# Reading an antibody interface on a DPF motif protein

The surface that this antibody Fv covers on cysteine-rich DPF motif domain-containing protein 1 is mostly loop, with some helix and strand. The heavy chain (HC) meets a cluster of leucine and aromatic side chains with polar neighbours, while the light chain (LC) lies against loops.

Target: MEDRKNTEKTTFKCSLCDFTSRYDYYGRNPPFSKSIVLLEDAYLIQDPFSPTQSHLTIGSNCTLCSADVCVGQNCSIFYTKRFCIPCVKKNITEFPDEIKTELNKR

Starting binder: VH: QVQLQESGPGLVKPSQTLSLTCSFSGFSPTEKMYERGWIRQPSGKGLEWLAHINSYDRKDYNPSLKSRLTISKDTSKNQVSLKITSVTAADTAVYFCAHGRILLGGFGYWGQGTLVTVSS VL: DIQMTQSTSSLSASVGDRVTITCRASQSIVGFLNWYQQKPGKAVKLLIYYASKLYSGVPSRFSGSGSGTDYTLTISSLQQEDFATYFCQQDFSKAWTFGQGTKLEIK

Folding the sequences together gives this model.
Amino acid sequence: MEDRKNTEKTTFKCSLCDFTSRYDYYGRNPPFSKSIVLLEDAYLIQDPFSPTQSHLTIGSNCTLCSADVCVGQNCSIFYTKRFCIPCVKKNITEFPDEIKTELNKR
Amino acid sequence: QVQLQESGPGLVKPSQTLSLTCSFSGFSPTEKMYERGWIRQPSGKGLEWLAHINSYDRKDYNPSLKSRLTISKDTSKNQVSLKITSVTAADTAVYFCAHGRILLGGFGYWGQGTLVTVSS
Amino acid sequence: DIQMTQSTSSLSASVGDRVTITCRASQSIVGFLNWYQQKPGKAVKLLIYYASKLYSGVPSRFSGSGSGTDYTLTISSLQQEDFATYFCQQDFSKAWTFGQGTKLEIK
């Protein structure tokens, strides 16, 4: 006799690459630390080698198109908020020149 | 010259649906990263954000009102519309539309506002 | 929701005075705070965005400061045209909220 868990609610998949991961929390106010408020809603995992209030952001939603994107440099960039690379490229003239330079390094 | 103009019914009966439209003109056609939204102000009171829609159709709603709100846009007419269902006297307010650039924050341009009265 | 509180609803000052208007958030908003000016019969104007950045065309006598939960708008030398109501607003959360407003009356 086995209770079925619904673990699909805790799986993050990047819309742009093959990255897939379980996550411990999605939001801005993680229950593991009430003193921390994130800059944006994000998918978090706890750092297994830092048992105190260490958290790793693995992905977020693109500010423009809402797509789930990982923090990998080919998938998203953070400039005040997280944007997917396709949205940055389509709108590159609205970003400062330093963002254009950053994209060329990647 | 940038211009925002609200259009609404003036008077709406309780339980009916309030429909508002804002026309946007004078913005650069190359500006592609913006949000447009609605804020209201009851007489003698503060400002209440209702909803906004970005240039890529992402929508955000005031969670206390979300079940009653629908925001939409018509890009070909440069218009943004708001519907509020099941109105009551508490929905009597001046309704403003506004425009903001996503990378700056805030609403840099506001309409003059349009009064909507909910009265039996 | 993040509540924004402007504890002073009305403030009187003279032309030339330095005026400070305060705003407090119910939780940290990490500098995602904007200031607006509202005058009767006129469109609302954005003054300050991201706590301290001056919006284009706004006179340099306006400045913003603060962090975490506590923010201020300062007018360094009050002018006659600065009679208005001033609102703070947070855009940190998806549920944007305004302070109740501070009416500045020029004596």

Every structure here, and every verdict on whether a change helps, hurts or preserves binding, is computed rather than measured. Numbering is sequential along each chain, and residues without an HC or LC label belong to the target. The starting binder is the first running best.

## HC N54 to Y, Y56 to M, L103 to F

Are HC N to Y at position 54, Y to M at 56 and L to F at 103 deleterious to binding? Yes, severely so, by prediction. Originally, HC N54 hydrogen-bonds to the L64 backbone, HC Y56 touches L64 and bonds to N91, and HC L103 nestles against Y79, F83 and F95. The mutant has no reliable pose, and blame cannot be divided.

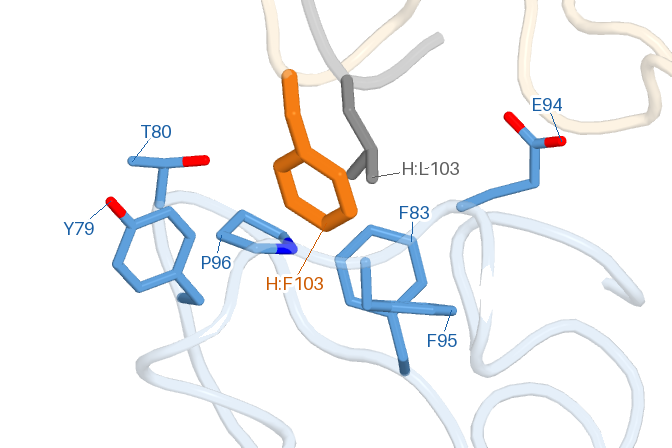
HC L to F at position 103 near Y79, F83 and F95, with the old side chain gray, the new orange and target residues blue. Each close-up shows one of several predicted models, with close polar atoms joined by dashes; the text counts only contacts that most of the models share.

## HC L103 to F; LC F32 to Y

Is HC L to F at position 103, with LC F to Y at 32, harmful or helpful to the complex? Harmful, in the model. LC F32 only grazes L39, T80 and K81. A rigid ring may fit the target's aromatic cluster less well than leucine, but the pose is uncertain and either change could be responsible.

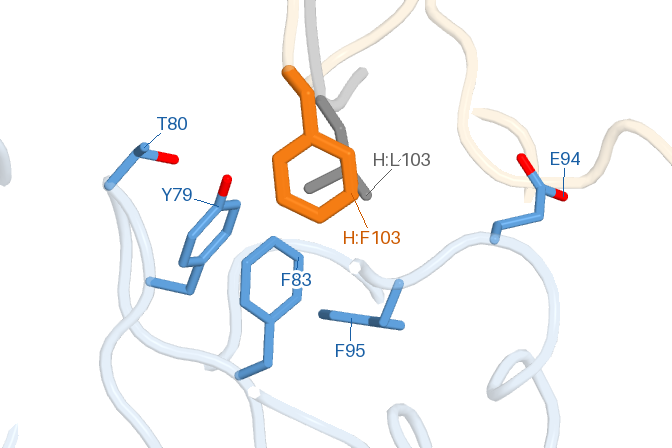
HC L to F at position 103 beside Y79, T80, F83 and F95.

## HC K32 to Y, M33 to K

Do HC K to Y at position 32 and M to K at 33 weaken binding? Yes, predicted binding falls sharply. Both original backbones hydrogen-bond to E94, and HC M33 lies among L64, F83, N91, E94 and F95. No dependable pose emerges, but a charge in that largely greasy site is probably costly.

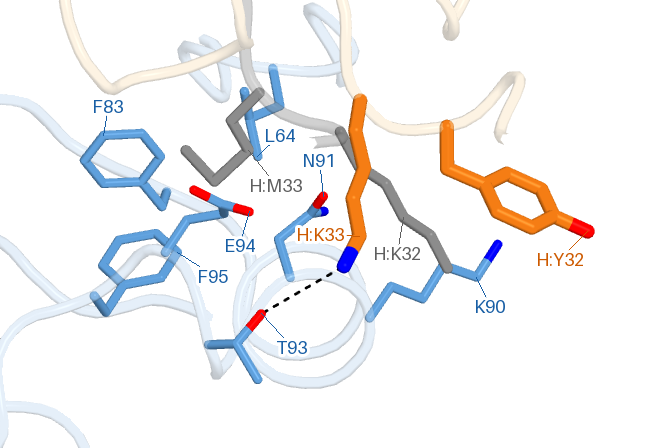
HC K to Y at position 32 and M to K at 33, near L64, F83 and E94.

## HC R58 to N, L103 to F; LC V30 to L

Does HC R to N at position 58 and L to F at 103, plus LC V to L at 30, represent an improvement? No, a large computed regression. HC R58 bonds to the T63 backbone and LC V30 rests on L39. With the aromatic cluster, three contact sites are altered at once, and the new contacts are unresolved.

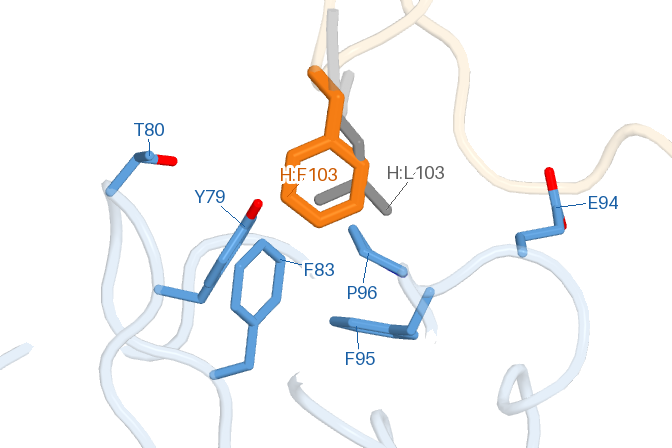
HC L to F at position 103 among Y79, F83, F95 and P96.

## HC Y56 to F; LC V30 to L, F32 to Y

Is HC Y to F at position 56, with LC V to L at 30 and F to Y at 32, deleterious? Yes, the predicted loss is large. Phenylalanine lacks the hydroxyl that presumably bonds to N91, and both LC changes add bulk near L39. Without a trustworthy pose, these remain possible causes.

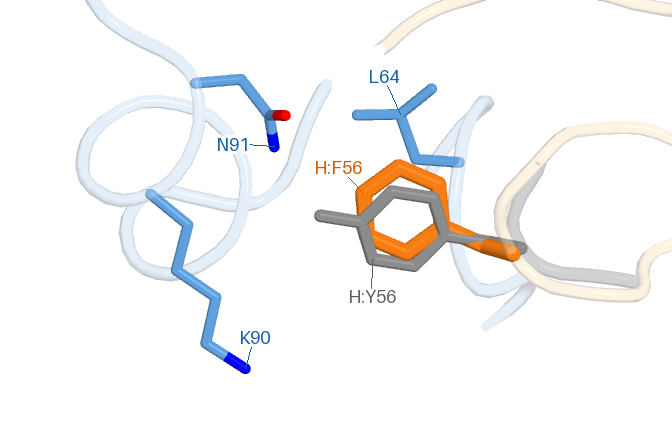
HC Y to F at position 56 beside L64, K90 and N91.

## HC K32 to V, M33 to L, I102 to Y

Are HC K to V at position 32, M to L at 33 and I to Y at 102 harmful or helpful? Very harmful to the modelled complex, whose arrangement becomes unclear. Branched leucine may not reach where methionine does, and tyrosine may crowd the spot where HC I102 meets F83.

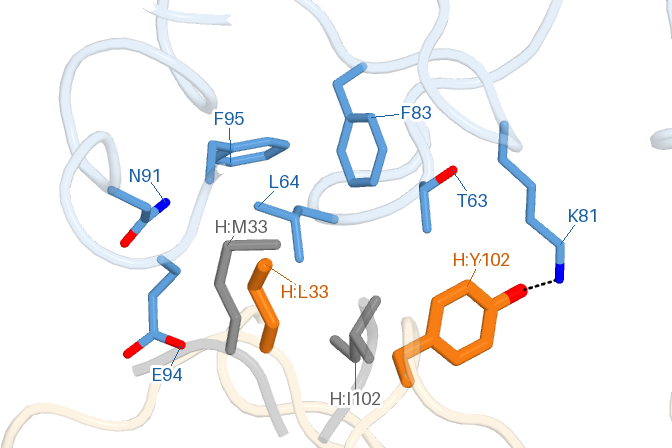
HC M to L at position 33 and I to Y at 102, around L64 and F83.

## HC N54 to S, R58 to D, L103 to F

Do HC N to S at position 54, R to D at 58 and L to F at 103 weaken binding? Yes, greatly, as computed. The shorter side chains may miss the backbones of L64 and T63, though no firm pose shows this. Every mutant carrying HC F103 has lost ground, always alongside other changes.

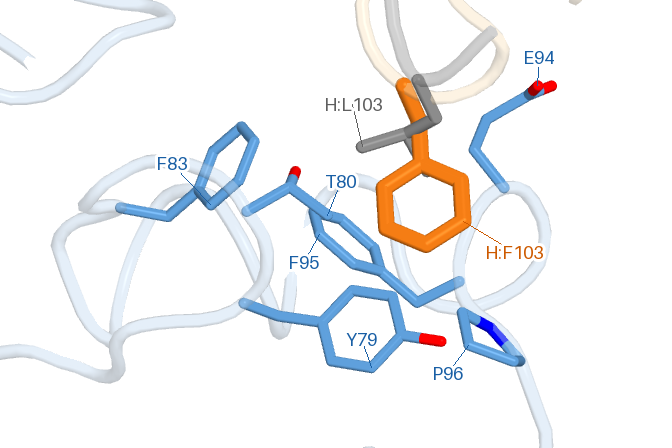
HC L to F at position 103 facing Y79, F83 and F95.

## HC K32 to H, Y56 to F, L103 to K

Do HC K to H at position 32, Y to F at 56 and L to K at 103 improve binding? No, they bring a steep predicted regression. The mutant cannot be placed reliably. Losing the bond to N91 and bringing a charge to the aromatic cluster are both plausible costs.

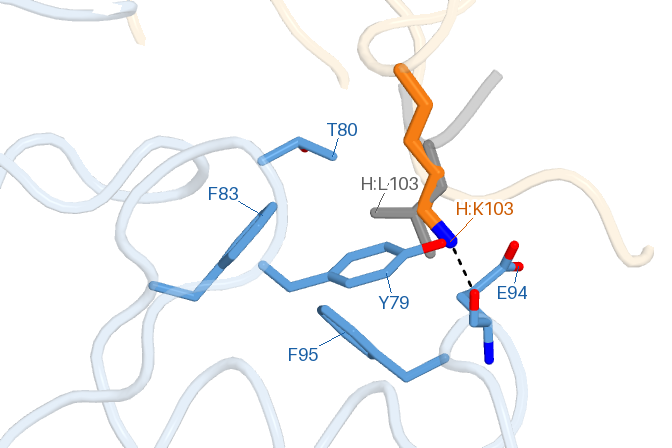
HC L to K at position 103 near Y79, F83 and F95.

## HC R58 to V; LC F32 to S

Is HC R to V at position 58, with LC F to S at 32, deleterious? No, it is predicted to be advantageous, and this mutant becomes the running best. Valine trades arginine's bond to the T63 backbone for packing against C65 and S66, where a compact nonpolar group may sit more comfortably. LC S32 keeps none of the ring's glancing contacts. Elsewhere, HC I102 loosens from F83 and LC K94 loses its salt bridge to D41, so contacts alone do not explain the gain.

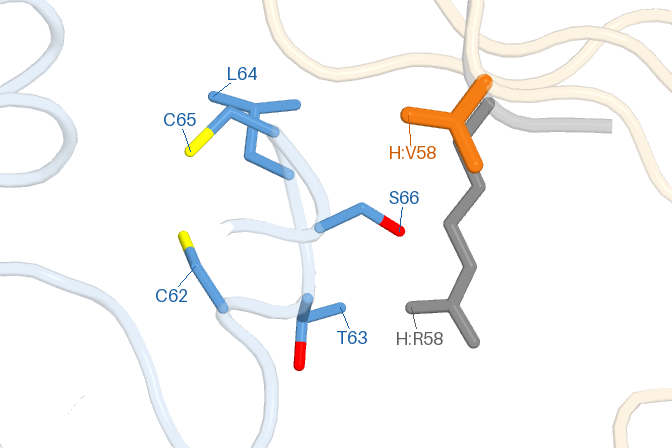
HC R to V at position 58 beside T63, C65 and S66.

## HC K32 to R, V58 to Q, I102 to F

Are HC K to R at position 32, V to Q at 58 and I to F at 102 harmful or helpful? Very harmful, by prediction. Glutamine may forfeit valine's packing, and a ring may not fit where HC I102 skims T63, L64 and F83. The pose is too uncertain to tell.

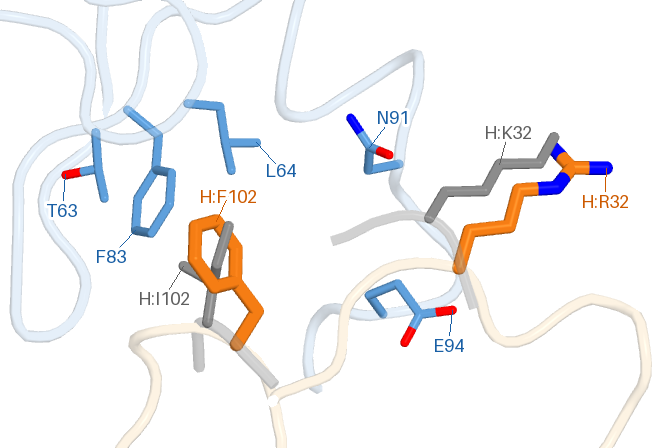
HC K to R at position 32 and I to F at 102, with L64, F83 and E94.

## LC F92 to H, S93 to F

Do LC F to H at position 92 and S to F at 93 weaken binding? No, modelled binding looks unaffected, and the running best stands. Histidine keeps the backbone bond to R28 and the packing against R28, V37 and L39, while adding hydrogen bonds to R28 and the L38 backbone. LC F93 covers R28 and V37, where serine only brushed R28. HC R101 also gains a salt bridge to E94, and HC I102 returns to F83. More contacts need not mean a better design.

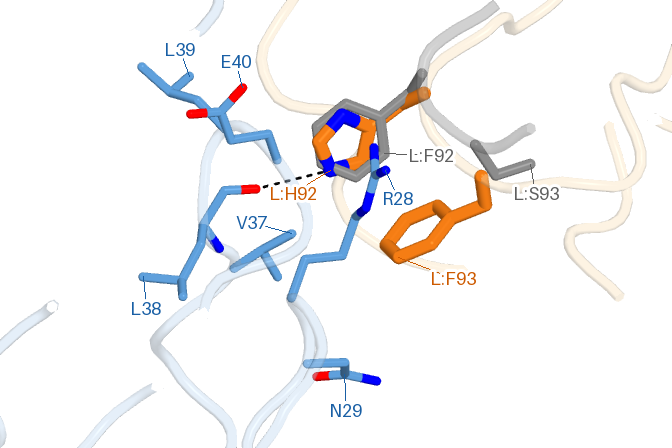
LC F to H at position 92 and S to F at 93, near R28, V37 and L38.

## HC L104 to E; LC F92 to H, S93 to F

Does HC L to E at position 104, with LC F to H at 92 and S to F at 93, represent an improvement? Yes, a predicted improvement, and all three changes carry forward. The LC pair makes much the same contacts as in the previous mutant, and HC I102 again meets F83. Since the pair alone is neutral, HC E104 appears to make the difference in this setting. Neither it nor the leucine steadily touches the target, so the reason is unclear.

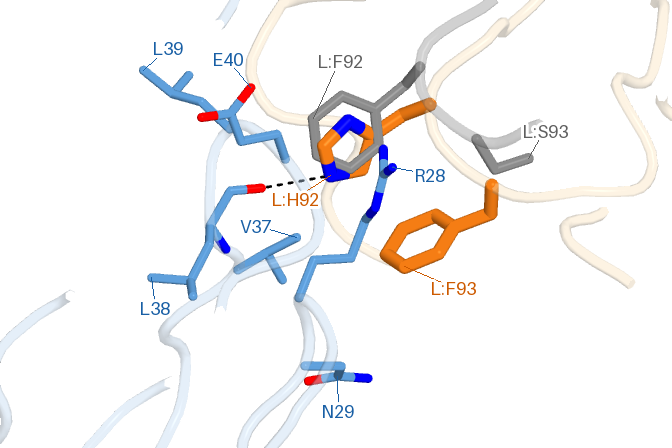
LC F to H at position 92 and S to F at 93, beside R28, L38 and L39.

## HC Y56 to P; LC Y50 to D

Is HC Y to P at position 56, with LC Y to D at 50, deleterious? Yes, according to the model. Proline still touches L64 but gives up tyrosine's contact with C87 and bond to N91, a likely cost. LC D50 also loses faint contacts with T80 and K81, so it may share the blame.

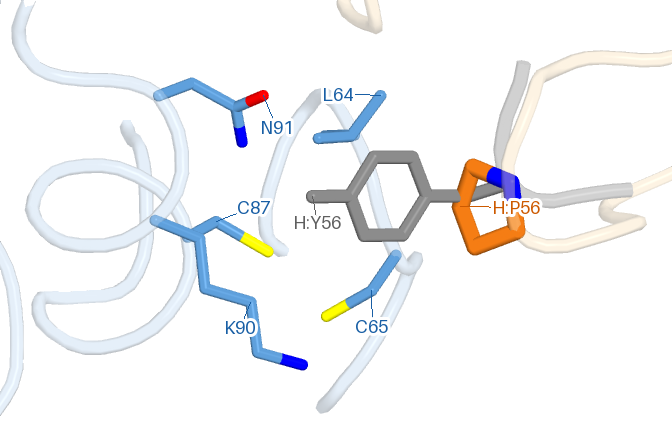
HC Y to P at position 56 with L64, C87 and N91.

## HC I102 to V; LC S28 to D

Do HC I to V at position 102 and LC S to D at 28 weaken binding? No, predicted binding is about the same, and neither is kept. Valine retains F83, packs against L64 and forms a backbone hydrogen bond to K81, while LC D28 makes fuller contact with V37. However, HC E31 now approaches E94, and their like charges may offset those gains.

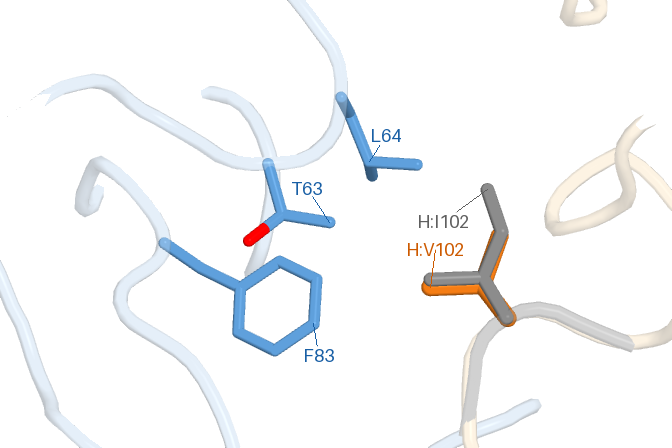
HC I to V at position 102 near T63, L64 and F83.

## HC M33 to D, I102 to A

Are HC M to D at position 33 and I to A at 102 harmful or helpful? Severely harmful, as modelled, with no credible pose. Both original residues press against F83. A short, charged aspartate and a tiny alanine probably leave that nonpolar surface poorly covered.

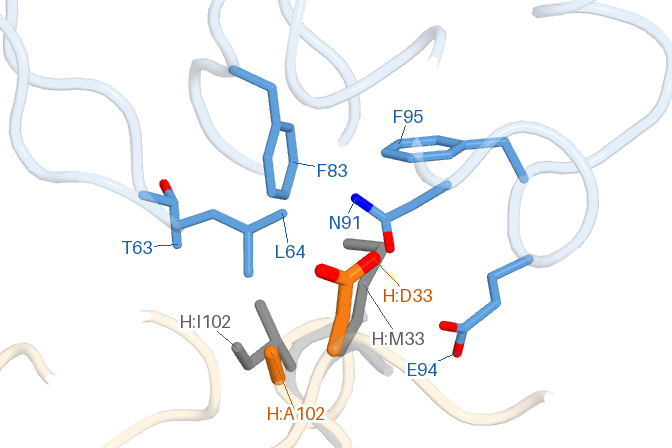
HC M to D at position 33 and I to A at 102, laid onto the earlier design's pose near L64, F83 and E94.

## HC S28 to P, E35 to N; LC Y50 to Q

Do HC S to P at position 28 and E to N at 35, with LC Y to Q at 50, improve binding? Yes, by prediction, making this the running best. Neither HC position steadily contacts the target before or after. LC Q50 skims T80 but no longer K81, and LC S28 now rests on V37. Proline might stiffen its loop, but the contacts explain little.

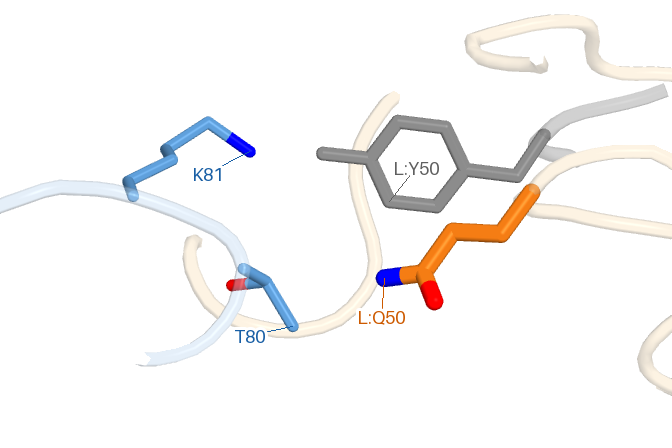
LC Y to Q at position 50 beside T80 and K81.

## What does this target want from a binder?

That last mutant is the overall best, predicted to bind far better than the start. It carries HC P28, N35, V58 and E104, with LC S32, Q50, H92 and F93.

Final binder: VH: QVQLQESGPGLVKPSQTLSLTCSFSGFPPTEKMYNRGWIRQPSGKGLEWLAHINSYDVKDYNPSLKSRLTISKDTSKNQVSLKITSVTAADTAVYFCAHGRILEGGFGYWGQGTLVTVSS VL: DIQMTQSTSSLSASVGDRVTITCRASQSIVGSLNWYQQKPGKAVKLLIYQASKLYSGVPSRFSGSGSGTDYTLTISSLQQEDFATYFCQQDHFKAWTFGQGTKLEIK

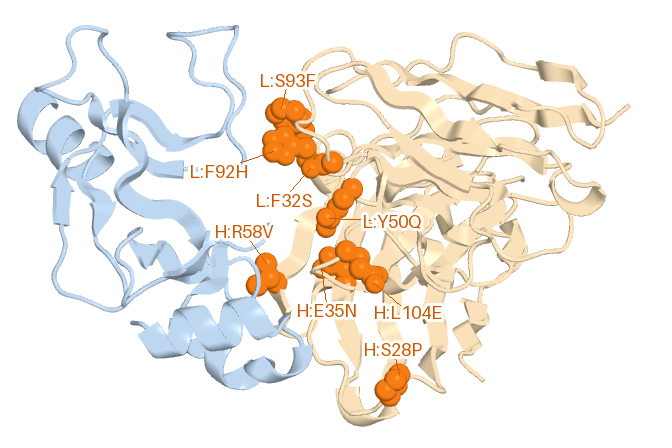
The final complex, target pale blue and binder pale orange, with side chains that differ from the start as orange spheres.

The predictions favor aliphatic side chains against L64 and the aromatic cluster: methionine at HC 33, isoleucine or valine at HC 102 and leucine at HC 103. Around them, the best design keeps hydrogen bonds from the HC 32 and 33 backbones to E94, from HC N54 to the L64 backbone and from HC Y56 to N91.

They also favor HC V58 against C65, paired with a small LC S32. On the loops, LC V30, H92 and F93 cover R28, V37 and L39, although the last two bring a gain only in company with HC E104.

They disfavor mutants that put charge at HC 33 or 103, put rings at HC 102 or 103, or remove HC Y56. Those warnings all come from combined changes, so none is established for a single position.